# Designing a minibinder against a DUF1902 domain-containing protein

The target is a DUF1902 domain-containing protein from Oxalobacteraceae.

Target sequence: MNVSDIELRAWTQIALTSHITPRVRSISIDTDMPSNNMLFRVYSDGALHESALEALNCAVTEIQAGLGCNVKEEYIDLPEPEPMSYLRLVVYARCEDAWVNRDA

Starting binder sequence: MSEKEEKIEIMIDALKKLAKRRPLKFASELLDIIENGGENAPEKLKELIKKVKESDEYVPPGFIKAIERLYKALEEEPN

Predicted complex (target, then binder):
């Protein structure tokens, strides 16, 4: 495990580019260097459609190709506004209603 | 299997999946290097990286970075 947190964030965010669909609320990761494993946690606003899961699986495959690690995916259906429990590194968070003008 | 060999195997398997999903000009050349390159695979990957960077075609940056990391991993393994 010769990857700094800066590289890990950059790599993961590059892999997620074009693979995140609107119902995804957040994505966070954590790595366990001794076991060569990454946990990839996705919270969603309702169950994700098959096509959204396929897109995220493509991103995971790009992460595996770049880091040479096993990735365990967690998909947690937790509709807004339920509070999310992030892993150590948050690599995506959508802008949710608390940040958006609800009168618009 | 050493930790390094396990990582390289995971990287190779994932690169094969990526090459099959995306119809990229360089995907078949990458697969050939992985499957048939043998002891010459690192040198062939270095040449492929150069071709990709000099090409006018768009190649996803994640794919480029993955090839580069595989080359680096194989270059560091020779002992």
């Amino acid at each position: 495990m010769n990857v700094s947190d800066i590289e890990l964030r950059a790599w993961t965010q590059i892999a997620l580019t074009s693979h995140i669909t609107p119902r995804v609320r957040s994505i966070s990761i954590d790595t366990d260097m001794p076991s060569n494993n990454m946990l990839f946690r996705v919270y969603s606003d309702g169950a994700l459609h098959e096509s959204a899961l396929e897109a995220l699986n493509c991103a995971v495959t790009e992460i595996q190709a770049g880091l040479g690690c096993n990735v365990k995916e967690e998909y947690i259906d937790l509709p807004e506004p339920e509070p999310m429990s992030y892993l150590r590194l948050v690599v995506y968070a959508r802008c949710e209603d608390a940040w958006v003008n609800r009168d618009a | 299997m050493s930790e390094k060999e396990e990582k390289i195997e995971i990287m190779i398997d994932a690169l094969k999946k990526l090459a099959k999903r995306r119809p990229l000009k360089f995907a078949s050349e990458l697969l050939d290097i992985i499957e048939n390159g043998g002891e010459n695979a690192p040198e062939k990957l270095k040449e492929l990286i150069k071709k990709v960077k000099e090409s006018d075609e768009y190649v996803p940056p994640g794919f480029i970075k993955a090839i580069e990391r595989l080359y680096k991993a194989l270059e560091e393994e020779p002992n």

Every effect described here rests on how a structure prediction model rates the interface, so structures and outcomes alike are computed rather than measured.

## The binder's first helix and the loop at position 60

The first mutant combines M11→K, in the binder's first helix, with P60→K, in a loop. By the model, it is far more likely to bind than the starting design, which cannot be placed reliably on the target. Binder K11 lies against target A65, L67 and G68. Binder K60 hydrogen-bonds to the backbone of target I14, A15 and T17, rests against H19 and forms a salt bridge with E62.

Lysine offers both a long hydrocarbon stem for packing and a charged tip that suits backbone carbonyls and acidic side chains. Both features seem to be in use, although this mutant cannot divide the credit between the replacements. It becomes the template, the best design so far, on which further mutants are built.

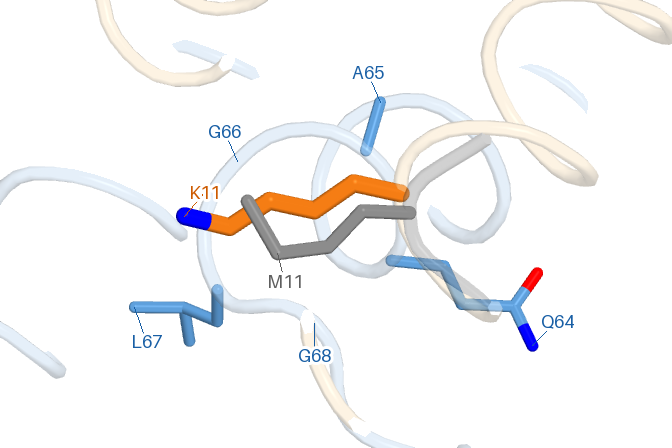
Binder M11→K beside target Q64, A65, G66, L67 and G68, with the old side chain in gray, the new one in orange and target residues in blue. Here and below, any dashes link polar atoms that lie close in one sampled model; the text goes by what most predictions agree on, which may be fewer bonds.

Making K7→L and K60→H together is expected to reduce affinity sharply. In the template, binder K7 hydrogen-bonds to target N36 and touches G68, whereas the mutant has no dependable bound arrangement. Leucine cannot make that hydrogen bond, and histidine, shorter than lysine and mostly uncharged, is unlikely to reproduce the bonds of binder K60. Either change could be responsible, and neither is kept.

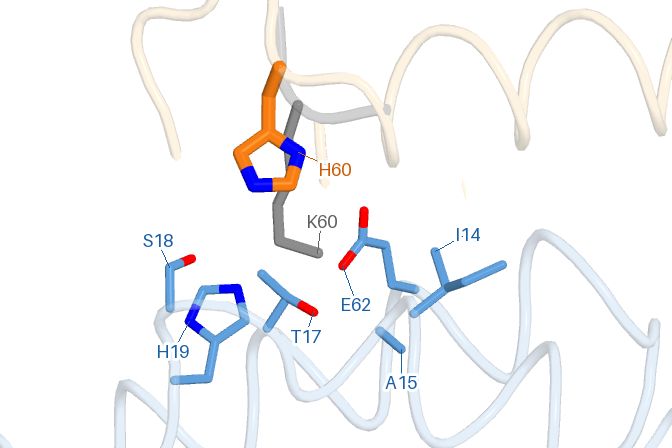
Binder K60→H, laid onto the template's pose, near target I14, A15, T17, H19 and E62.

The next mutant pairs K7→Y with G62→N, in the binder's fourth helix, and the model finds it much less likely to bind. Its position on the target becomes uncertain. Binder G62 only grazes target W11, I14 and E62 in the template, but glycine can sit where a side chain would not fit. Asparagine may crowd that spot, or tyrosine may be a poor substitute for the lysine beside target N36. These possibilities cannot be separated, and the template stays as it is.

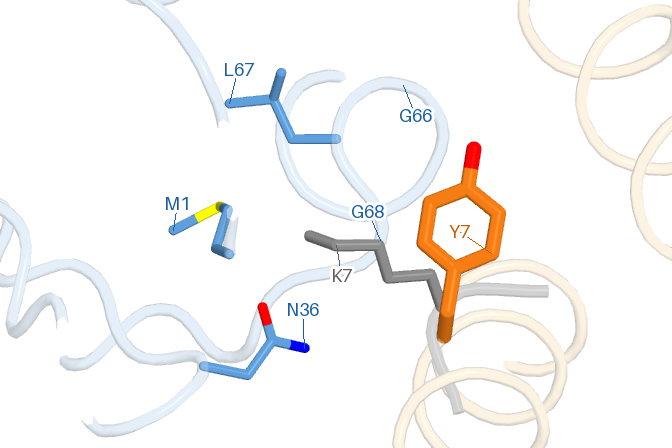
Binder K7→Y with target M1, N36, G66, L67 and G68.

## The binder's first helix along target T61 to G68

On its own, L18→K brings a large drop in expected affinity. Binder L18 sits against target T61 and E62, and with lysine there the model no longer settles on a complex. A positive charge near a glutamate may look attractive, but threonine and glutamate also have carbon atoms to pack against. Branched, nonpolar leucine probably covers these better than a flexible, charged chain does. L18 stays.

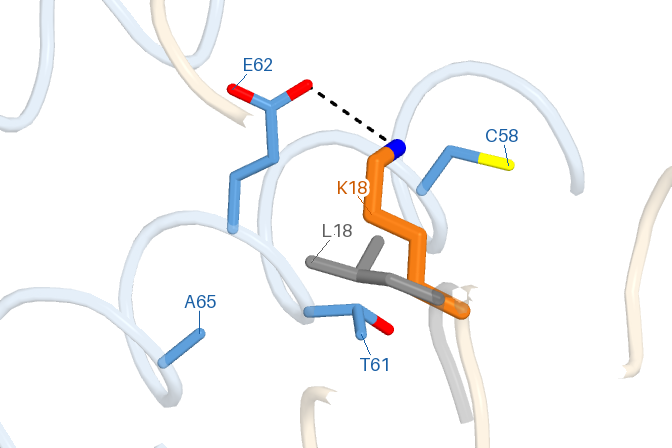
Binder L18→K opposite target C58, T61, E62 and A65.

With K11→G, the binder is far less likely to bind, by the model. Where lysine lies across target A65, L67 and G68, glycine makes only glancing contact with Q64, A65 and G68. The small target side chains at A65 and G68 probably leave the binder to supply the reach. Glycine also tends to destabilize helices, which may add to the cost. The template keeps K11.

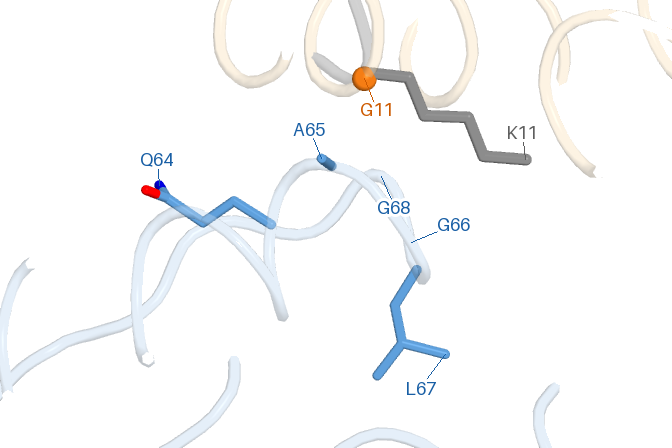
Binder K11→G beside the target stretch from Q64 to G68.

The replacement L18→A is predicted to reduce affinity greatly. The template's contacts between binder L18 and target T61 and E62 give way to a complex too uncertain to interpret. Alanine is nonpolar and well suited to a helix, so those properties alone are not enough here. Taken with the lysine mutant, this suggests that the position needs leucine's bulk as well as its nonpolar character, and alanine is not adopted.

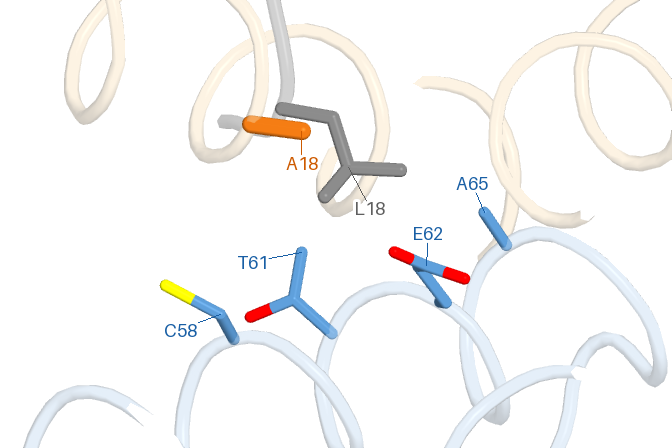
Binder L18→A with target C58, T61, E62 and A65.

One helical turn away, A14→V leaves the design much less likely to bind in the model. Binder A14 nestles against target Q64 and A65, while the valine mutant has no trustworthy placement. A plausible reading is that the helices approach so closely that little more than a methyl group fits. Valine also branches next to the backbone, which helices tolerate less well. A14 is retained.

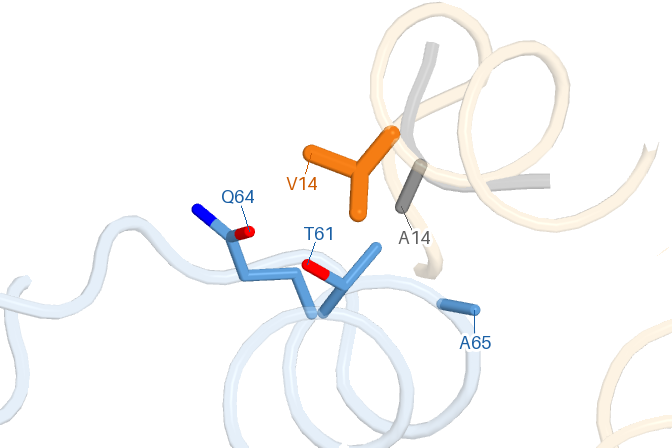
Binder A14→V, laid onto the template's pose, with target T61, Q64 and A65.

## The binder's loops near target H19, and position 11 near target G68

The loop replacement K60→G is expected to reduce affinity, though less severely than the preceding replacements. Glycine makes no lasting contact with the target, giving up the backbone hydrogen bonds to I14, A15 and T17, the packing against H19 and the salt bridge with E62. Elsewhere, binder R69 comes to rest on target G66, which evidently does not make up the difference. Because position 60 changes alone, this mutant supports a contribution from the lysine itself, and K60 stays.

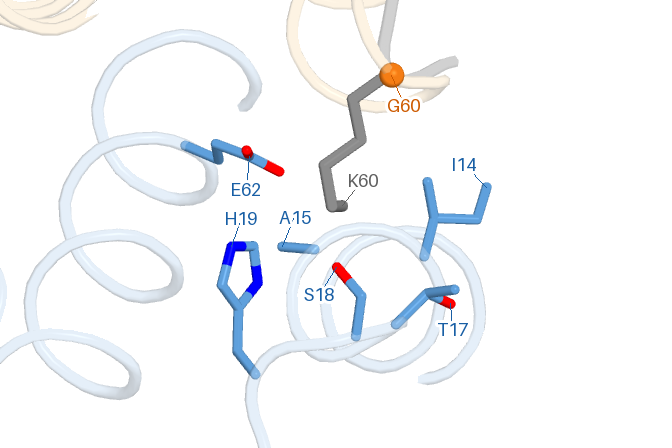
Binder K60→G near target I14, A15, T17, H19 and E62.

Back in the first helix, K11→I makes binding far less likely, according to the model. Binder K11 covers target A65, L67 and G68, but with isoleucine no convincing complex emerges. A nonpolar patch therefore need not favor a more hydrophobic partner. Since glycine also does poorly, lysine's long, unbranched shape may be what matters, letting it lie along the surface with its charge in water. The template is unchanged.

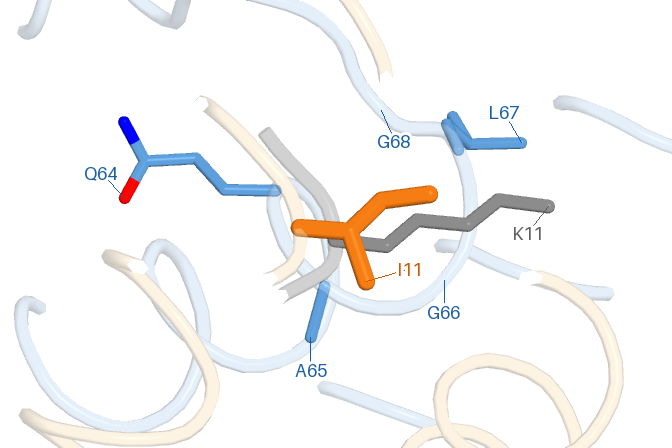
Binder K11→I beside target Q64, A65, G66, L67 and G68.

In the loop after the first helix, R22→Y is expected to enhance affinity. Binder R22 hydrogen-bonds to target H19, and tyrosine keeps a bond to H19 while adding one to target E62. Binder R69 also gains a hydrogen bond to the backbone of target G66. The rigid ring may hold its hydroxyl, which can both donate and accept hydrogen bonds, in a good position between H19 and E62. This mutant becomes the template, carrying K11, Y22 and K60.

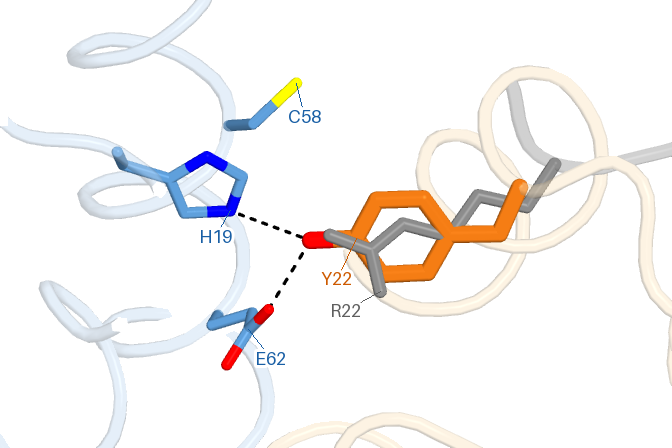
Binder R22→Y with target H19, C58 and E62.

## The binder's fourth helix near target W11, I14 and E62

The replacement K65→Q leaves predicted affinity about the same. Binder K65 leans on target W11 and I14. Glutamine keeps only the contact with W11, while binder R69 picks up packing against target G66. The positive charge at position 65 thus appears dispensable, but with no clear gain the replacement is not carried forward.

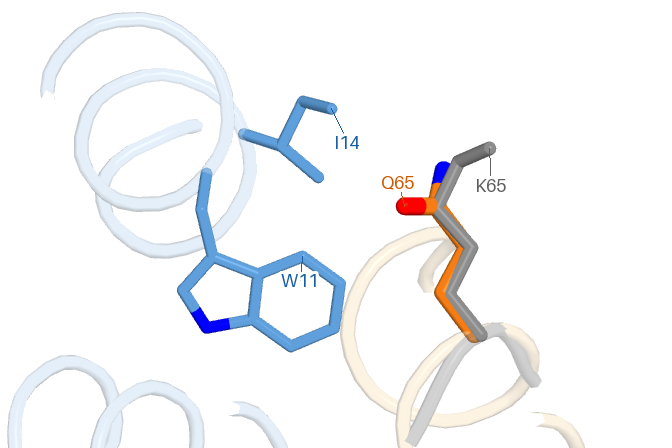
Binder K65→Q next to target W11 and I14.

At the same position, K65→M gives a mutant that is more likely to bind, by the model. Methionine touches target W11 and I14 just as lysine does, and binder A66 now meets W11 too, although binder R69 loses its hydrogen bond to the backbone of target G66. Since position 65 keeps its partners, the gain may lie in the quality of the contact. Methionine is flexible like lysine and glutamine, but its nonpolar end should better suit tryptophan and isoleucine. M65 joins K11, Y22 and K60 in the template.

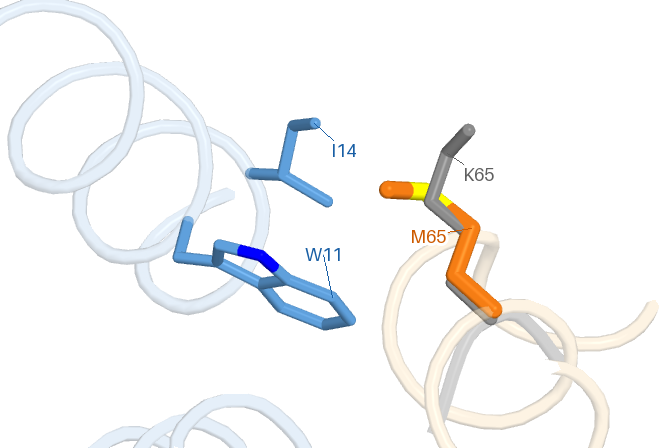
Binder K65→M next to target W11 and I14.

A large loss of affinity is predicted for F63→E. Binder F63 only brushes target E62, but glutamate puts a negative charge close to that acidic residue. Binder Y22 loses its hydrogen bonds to target H19 and E62, and binder K60 trades packing against H19 for packing against T17. Repulsion probably disturbs this polar network, and removing the aromatic ring may also weaken the binder's own core. Even a position with little direct contact can matter, and F63 stays.

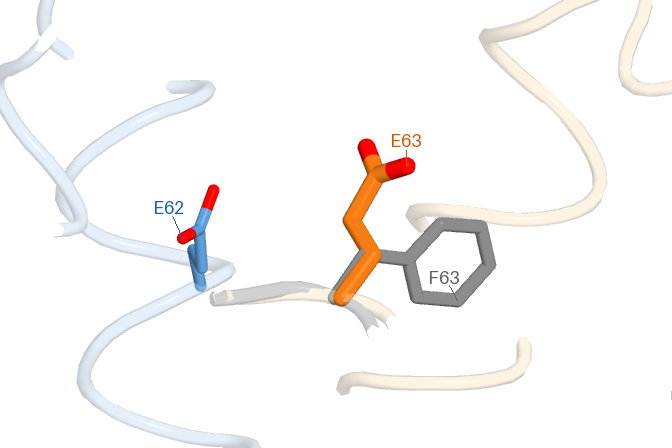
Binder F63→E near target E62.

## The binder's first helix and the loop at position 39

The mutant carrying L18→H is, by the model, much less likely to bind. Histidine forms a hydrogen bond to target T61 in place of leucine's packing against T61 and E62. Meanwhile, binder R21 loses its own bond to T61, and binder Y22 loses its packing against target H19 and its bond to E62. The new hydrogen bond seems to come at its neighbors' expense. As with lysine and alanine, the result points to a need for nonpolar bulk, and L18 is kept.

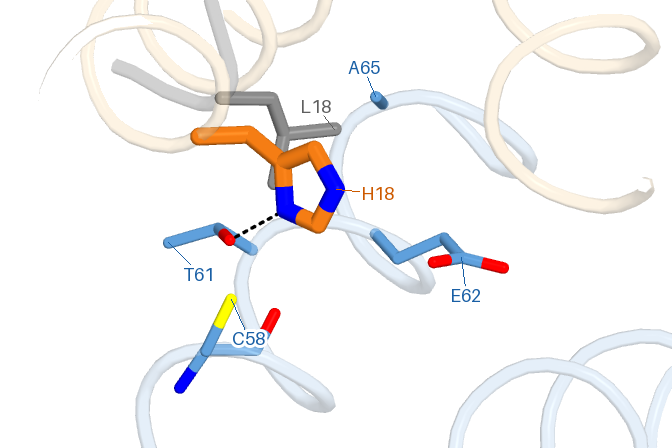
Binder L18→H opposite target C58, T61, E62 and A65.

Shortening an acidic loop residue with E39→D makes no appreciable difference to expected affinity. Neither side chain holds a persistent contact with the target, and the charge is conserved. Binder A14 gains a contact with target T61, without evident benefit. The template retains E39.

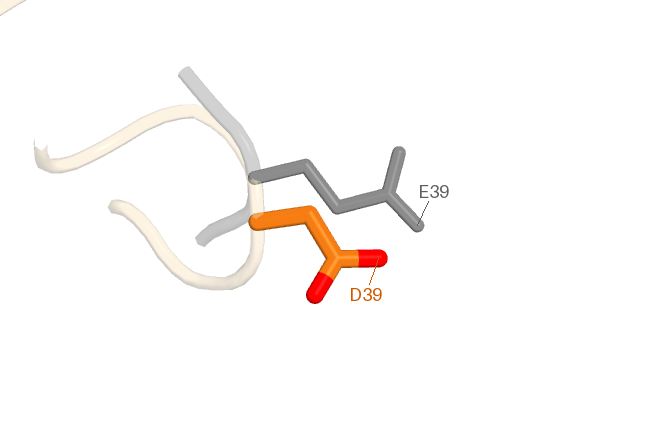
Binder E39→D, with no target residue close enough to be drawn.

With K7→Q, the model rates the design about as likely to bind as the template. Glutamine still touches target G68 but loses lysine's hydrogen bond and packing with N36, while binder E3 gains a hydrogen bond to the backbone of target M1. The N36 contact may be minor, or the new bond may offset its loss. This does not show whether leucine or tyrosine would be tolerated, since each appears only alongside another replacement. K7 remains.

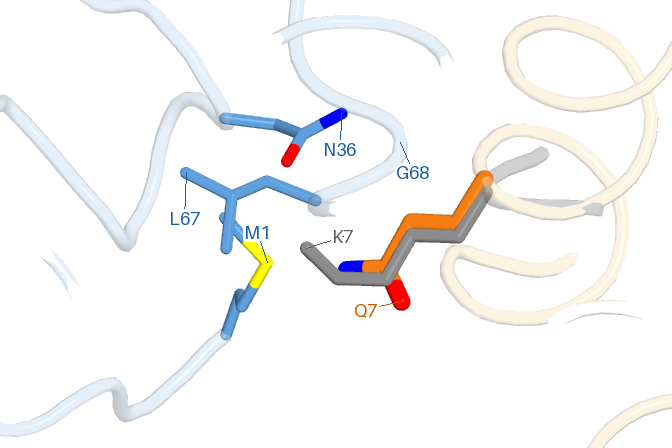
Binder K7→Q with target M1, N36, L67 and G68.

## The interface as a whole

The best design overall carries M11→K, R22→Y, P60→K and K65→M. The model places it confidently on the target and finds it far more likely to bind than the starting design.

Final binder sequence: MSEKEEKIEIKIDALKKLAKRYPLKFASELLDIIENGGENAPEKLKELIKKVKESDEYVKPGFIMAIERLYKALEEEPN

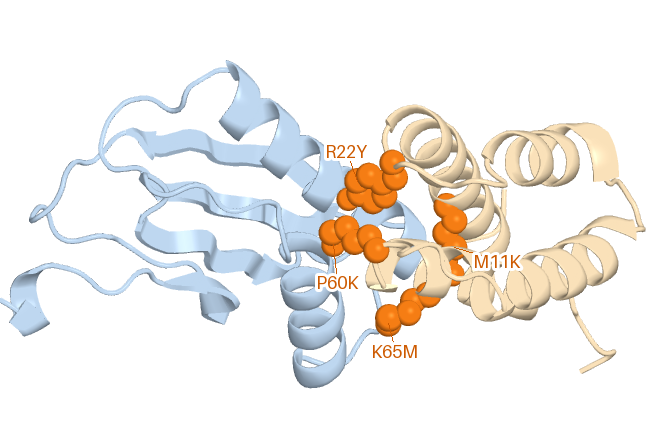
The final complex, with the target in pale blue, the binder in pale orange and the side chains that differ from the start as orange spheres.

Along target T61 to G68, the predictions favor a closely fitted binder helix, with a long, unbranched lysine at position 11, a small alanine at 14 and a bulky, nonpolar leucine at 18. Around target H19 and E62, they favor well-placed polar groups: tyrosine at binder position 22 to link those residues, and lysine at 60 to pair with E62 and reach the backbone of I14, A15 and T17. Against target W11 and I14, they prefer a flexible, nonpolar methionine at binder position 65.

The same predictions argue against glycine or isoleucine at binder position 11, the extra bulk of valine at 14, small or polar residues at 18, removal of the side chain at 60, and a negative charge at 63 beside target E62.